The target was phosphatidylethanolamine-binding protein from Cucujiformia.

Target sequence: MDTDDIVPTILDVVPPSKITVTYPNDKSVELGTVLTPQQVKDDPEVRWDPTPDKYYTLLMIDPDAPSRRWAFLADVNHWLVANIKGCDLSTGEVLAEYAGAGPPKGTGFHRYIFVLFEHDGRVEFDEVKITKGTRLQRTRFSMKKFQKKYELDRVVAWNYFKAQGGGGDSEHKCVCL

Starting binder: MREREREFGRVEPPKNPEDIFRVMKMVFTFLTGSDDPNAEMTEEQKALLLETFPDVVEVAKRR

Predicted complex (target, then binder):
Amino acid sequence: MDTDDIVPTILDVVPPSKITVTYPNDKSVELGTVLTPQQVKDDPEVRWDPTPDKYYTLLMIDPDAPSRRWAFLADVNHWLVANIKGCDLSTGEVLAEYAGAGPPKGTGFHRYIFVLFEHDGRVEFDEVKITKGTRLQRTRFSMKKFQKKYELDRVVAWNYFKAQGGGGDSEHKCVCL
Amino acid sequence: MREREREFGRVEPPKNPEDIFRVMKMVFTFLTGSDDPNAEMTEEQKALLLETFPDVVEVAKRR
């Protein structure tokens, strides 16, 4: 049960299912896949096996900002789509527009974690909506406080990938250790 | 008993001046979205930086 230390630090238990996450050019995410910022620039297709008459809220976070060792800006909210009917993402309300992985050069690998909450009815969220270009309001988003505020106790699925700045770039200037 | 080591290792603050400066630069780059050391920060971004690192006040005064 190697979870890259995501359990129990970020998630209390291993969720029972995996979210199917596929980026453009058929780049599938398989619990810890290494991807580049370019590969994840645009939002992925996501799928899961919904329970009838349930609603879902999808969250993507980076708990490793500005770096995993010194995660003082964690969590960074990369994507939040609330009140999804079944598995049809287009039925959800976008509370935070997708922002792809953009970890700073020299900060090592960041984990980008998808978390799926299941709930019995629609939840009235009073969150400030975050547009694609917004950076500051995404920082220090606490998934645990968010869960407590809206009673989102059921984490039913997850997935994650890892990415680093300049990982596919031949420039090594930022490693002037 | 060792469960605390996992949580602690994630947010252990830097202690030496070189690591404090390195982390401050990482936060600066993240907040501004720029590798340019002359990039300007908004007042809200500056406030977050200072809240994040109480010891950063000493380093920031040199800027």

All structures and binding outcomes here were computed, and none was measured.

## Mutant 1: D19Q+T29D

In binder helix 2, D19 lay against target W70, while T29 grazed target P104 and R135. The pair was predicted to weaken binding. No reliable pose emerged, and neither edit could be singled out as the cause.

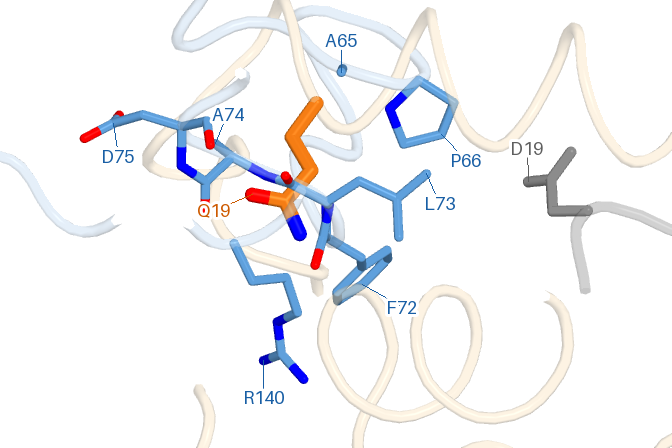
D19Q on the parent's pose near target P66, F72 and L73, with the old side chain gray, the new one orange and target residues blue. In every panel, a dashed line is a polar contact in that particular model; a bond that most other predictions lack is treated as absent in the text.

## Mutant 2: M26Y

Binder M26, also in helix 2, nestled against target P66, W70 and T107. Tyrosine scored below the parent sequence. Its placement was uncertain, but a rigid ring may fit poorly where flexible methionine could bend between target loops.

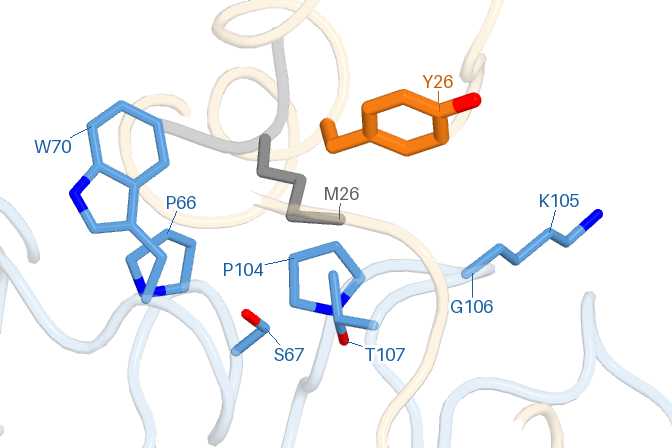
M26Y with target P66, W70 and T107.

## Mutant 3: M26W+L31V

This mutant replaced the same methionine along with binder L31, which brushed target L73, R135 and L136. Predicted binding weakened. The complex could not be modelled with confidence; excess bulk at 26 was again plausible, though the shorter valine may have contributed.

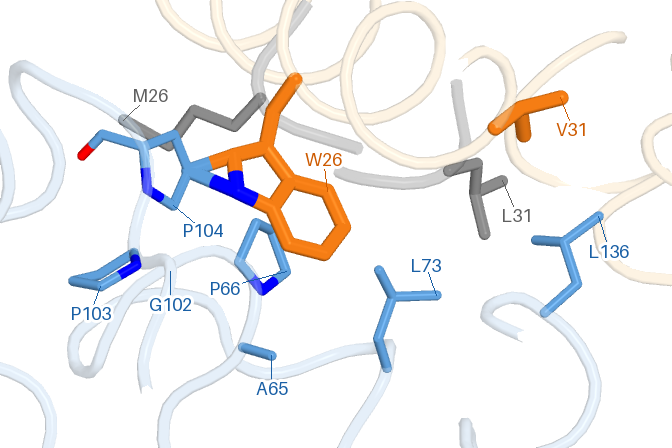
M26W+L31V with target P66, L73, P104 and L136.

## Mutant 4: F8Y+D19E

Binder F8, in helix 1, had no consistent target contact, and D19 rested on target W70. Together the edits were predicted to strengthen binding, and both entered the parent sequence.

Y8 packed against target F72, while E19 kept W70 and added a salt bridge to target R69. Binder E12 also paired with R69 and F30 reached target P66, although F53 left target F72. Glutamate's extra reach probably suited the arginine, but neither edit was tested alone.

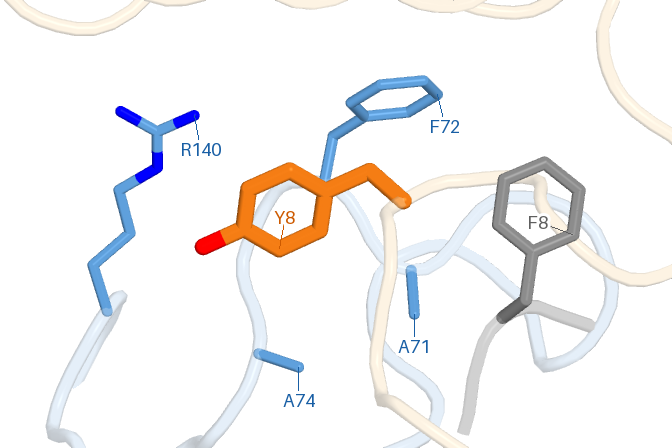
F8Y with target F72, A74 and R140, the old binder laid onto the new pose.

## Mutant 5: L48F

In binder helix 3, L48 touched target L73 and L136. Phenylalanine was predicted to weaken binding. It kept both leucines and reached target R140, but binder F30 lost target A65 and P66, and E12 lost its backbone hydrogen bond to target W70. The larger side chain may have disturbed the fit elsewhere.

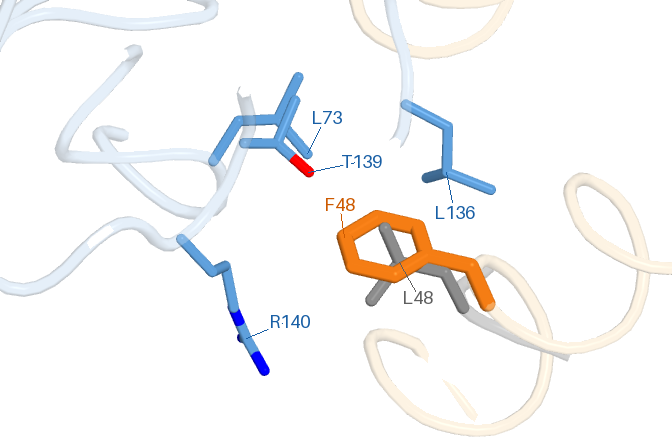
L48F with target L73, L136 and R140.

## Mutant 6: V56E

Binder V56, further along helix 3, packed against target F72. The mutant scored below the parent sequence. E56 found no lasting partner, and target R140 exchanged its salt bridge with binder D55 for one with E51. A charged side chain was probably a poor replacement for nonpolar cover on the aromatic ring.

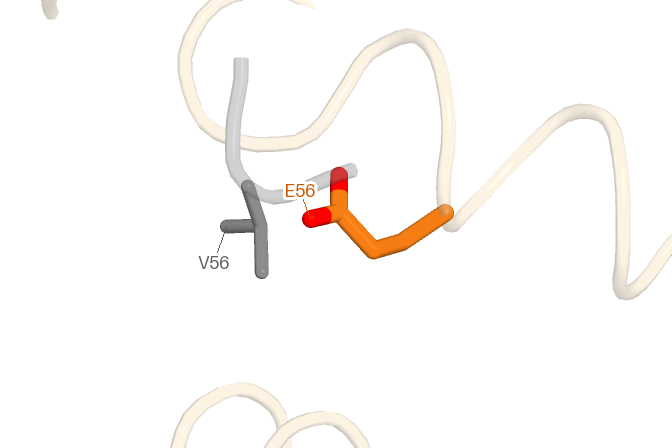
V56E, the old binder laid onto the new pose, with no target residue close enough to draw.

## Mutant 7: R6H+L48F

Binder R6, in helix 1, barely reached target T9, while L48 lay on target L73 and L136. Weaker binding was predicted for the pair. H6 met target A74 and F48 added R140, but binder F30 slipped off target P66 and L31 off target L73. Since L48F had scored lower alone, the histidine's effect remained unclear.

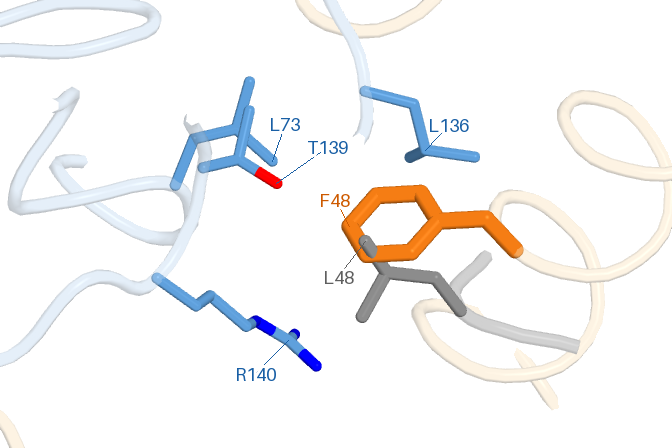
L48F, from the double mutant, with target L73, L136 and R140.

## Mutant 8: F30W+T52V

Binder F30, in helix 2, sat among target A65, P66, L73, V76, P104 and T139, with a backbone hydrogen bond to R135. Binder T52, in helix 3, touched target F72. This mutant scored far below the parent sequence. It gave no dependable pose; tryptophan may have overfilled the pocket, but this pair alone could not establish that.

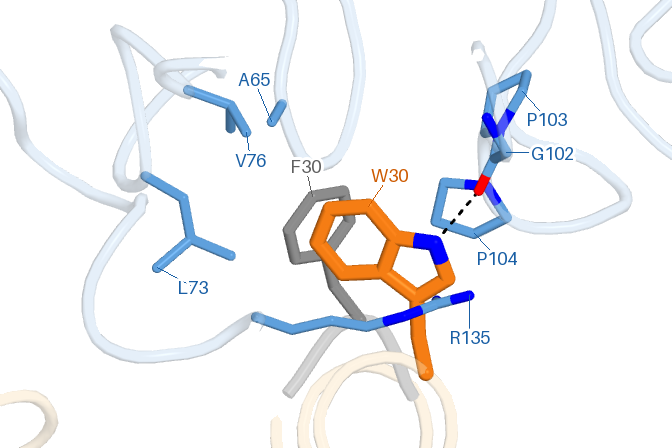
F30W with target A65, L73, V76 and P104.

## Mutant 9: M26K+L31V

Binder M26 contacted target P66, W70 and T107, and L31 now rested on target L73. The edits were predicted to weaken binding sharply. With no trustworthy pose, the cause stayed open: lysine may have brought charge into a largely nonpolar site, or valine may have fallen short of L73.

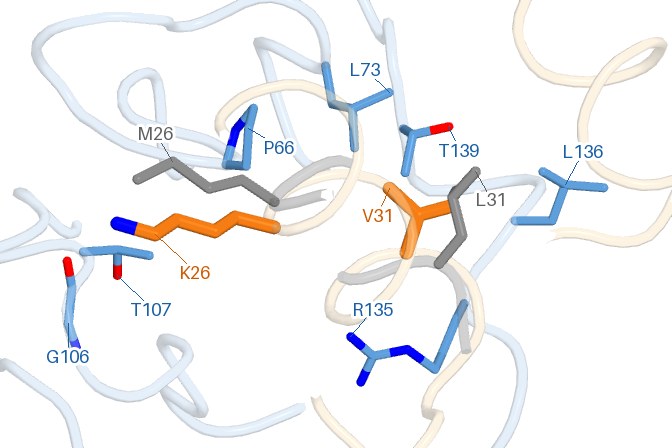
M26K+L31V on the parent's pose, with target P66, L73 and T107.

## Mutant 10: R2L+P14S

Binder R2, in helix 1, made no steady contact, whereas P14, in the following loop, leaned on target W70. Predicted binding fell steeply. The binder could not be placed reliably. Losing proline's rigidity and its packing on tryptophan seemed the likelier cause, although it was not isolated.

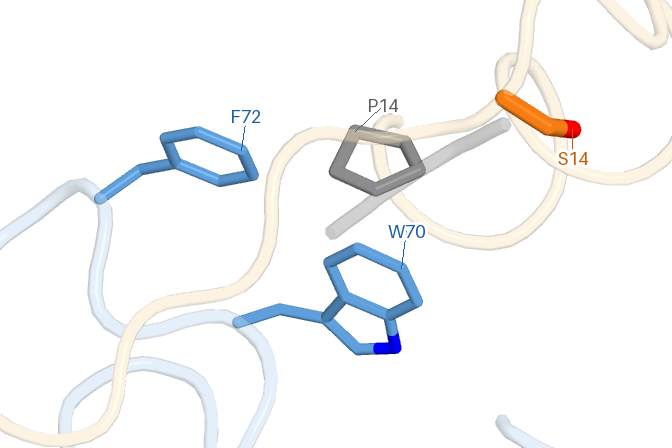
P14S with target W70 and F72.

## Mutant 11: E12R+L48F

Binder loop residue E12 packed and formed a salt bridge with target R69, and made a backbone hydrogen bond to W70. L48 touched target L73 and L136. The combination scored below the parent sequence.

R12 kept the hydrogen bond but put positive charge beside R69. F48 again reached target R140 while binder F30 lost target P66. Repulsion was plausible, but L48F could have explained the decline by itself.

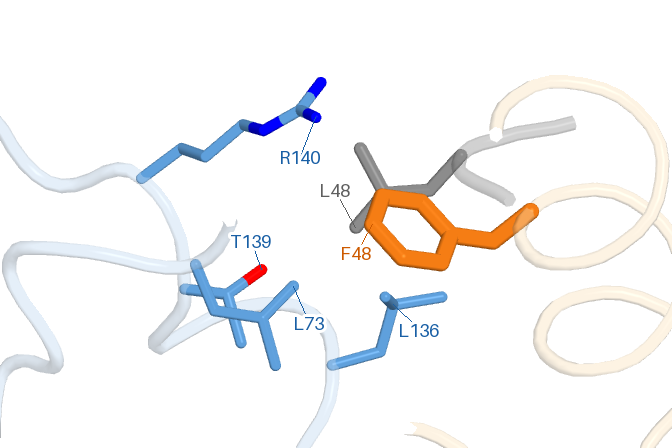
L48F, from the double mutant, with target L73, L136 and R140.

## Mutant 12: E12D+P13F

These edits replaced binder E12, the partner of target R69 and W70, and its neighbor P13, which skimmed W70. They were predicted to weaken binding.

D12 retained the salt bridge and packed on W70, but lacked the backbone hydrogen bond. F13 reached target F72 as binder V56 and V59 lost it, so the new ring may have displaced useful packing.

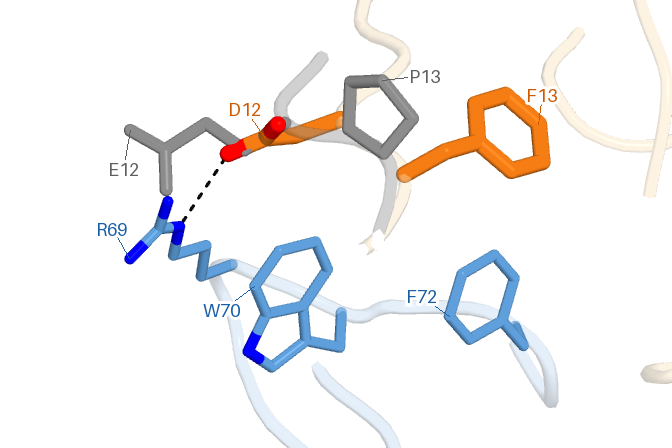
E12D+P13F with target R69, W70 and F72, the old binder laid onto the new pose.

## Mutant 13: F30W

Here only binder F30 changed, in the pocket lined by target A65, P66, L73, V76, P104 and T139. Tryptophan scored far below the parent sequence. Again there was no credible pose. This edit was enough to account for mutant 8, probably because the larger ring did not fit.

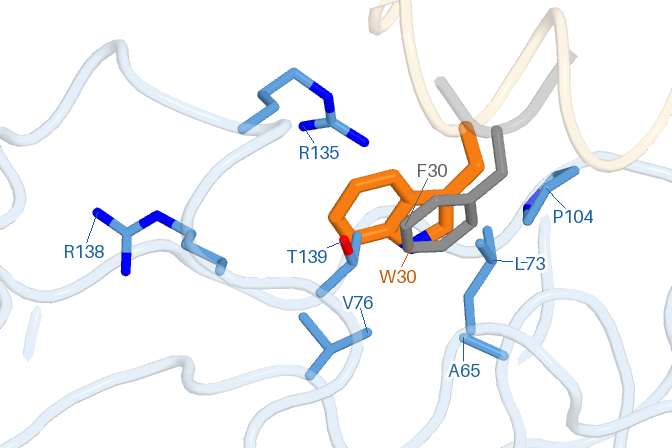
F30W with target A65, L73, V76, P104 and T139.

## Mutant 14: T52V

Binder T52, which packed against target F72, was replaced on its own. Valine was predicted to strengthen binding greatly and joined the parent sequence.

V52 only brushed target F72, L73 and R140, so its own contacts did not explain the gain. Elsewhere, binder Y8 gained a hydrogen bond to target R140, and R10 settled on target T9, though near the like charge of R111. Swapping a hydroxyl for a methyl may have suited the nonpolar surroundings and helped the binder seat itself. In mutant 8, F30W had apparently masked this benefit.

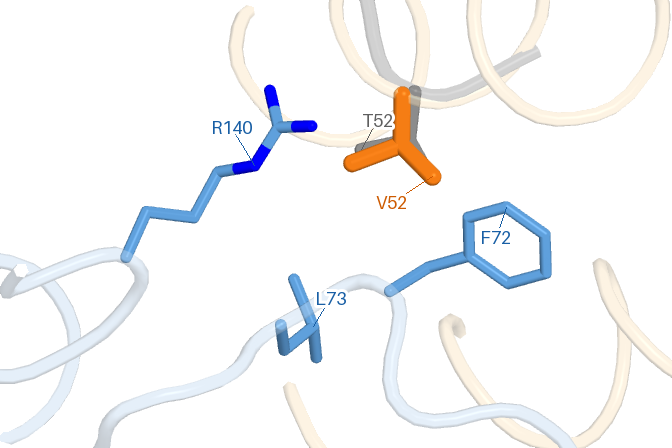
T52V with target F72, L73 and R140.

## Mutant 15: R10M+G33D

Binder loop residue R10 packed on target T9, hydrogen-bonded to the P63 backbone and formed a salt bridge with D64, close to R111. Binder G33, in another loop, grazed target R135. Much weaker binding was predicted. No convincing pose was found. Methionine could not supply arginine's polar interactions, though replacing the flexible glycine may also have mattered.

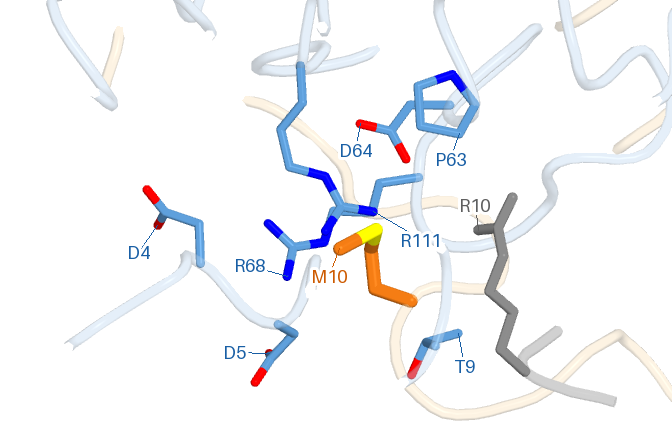
R10M on the parent's pose, with target T9, P63, D64 and R111.

## Mutant 16: L48F

In the parent sequence carrying V52, binder L48 packed only against target L136. This time phenylalanine scored far below the parent. F48 added target L73, but the pose shifted: binder Y8 lost target F72 and R140, and R10 left target T9. As before, extra bulk seemed to buy local contact at the expense of distant ones.

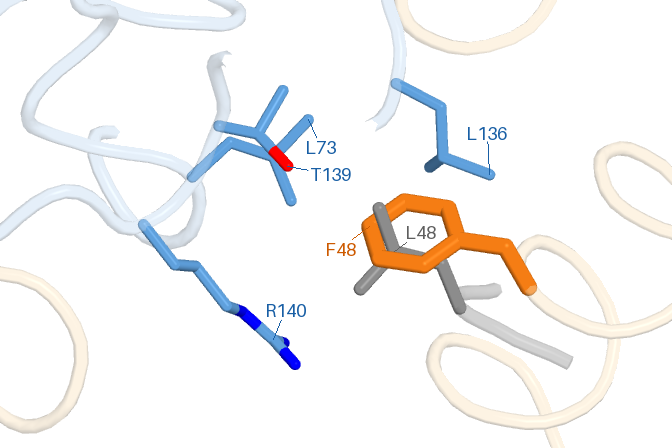
L48F with target L73, L136 and R140.

## The resulting design

The best design was mutant 14, carrying F8Y+D19E+T52V. It scored far above the starting binder, with a confidently predicted interface.

Final sequence: MREREREYGRVEPPKNPEEIFRVMKMVFTFLTGSDDPNAEMTEEQKALLLEVFPDVVEVAKRR

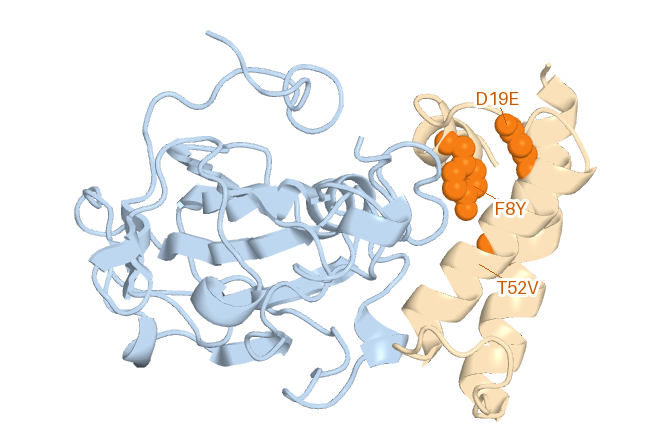
The final complex, with the target pale blue, the binder pale orange and side chains changed from the start as orange spheres.

## What the predictions favored

The predictions favored closely fitted nonpolar side chains against the target's loops: phenylalanine at binder 30 in the pocket around target L73 and V76, methionine at 26 between target P66, W70 and T107, and leucine at 48 on target L136. Binder Y8, V11, V23, V56 and V59 covered target F72, and valine was preferred to threonine nearby at 52.

Around this core, the best model paired binder E12 and E19 with target R69, R10 with target D64, and Y8 and D55 with target R140. Evidence for these preferences was less direct, coming from paired edits or modelled contacts alone.

The predictions argued most clearly against bulky aromatic replacements at binder 26, 30 and 48, and against glutamate at 56. More tentatively, they discouraged positive charge at 12 or 26, shortening L31, and replacing R10 or the loop prolines P13 and P14.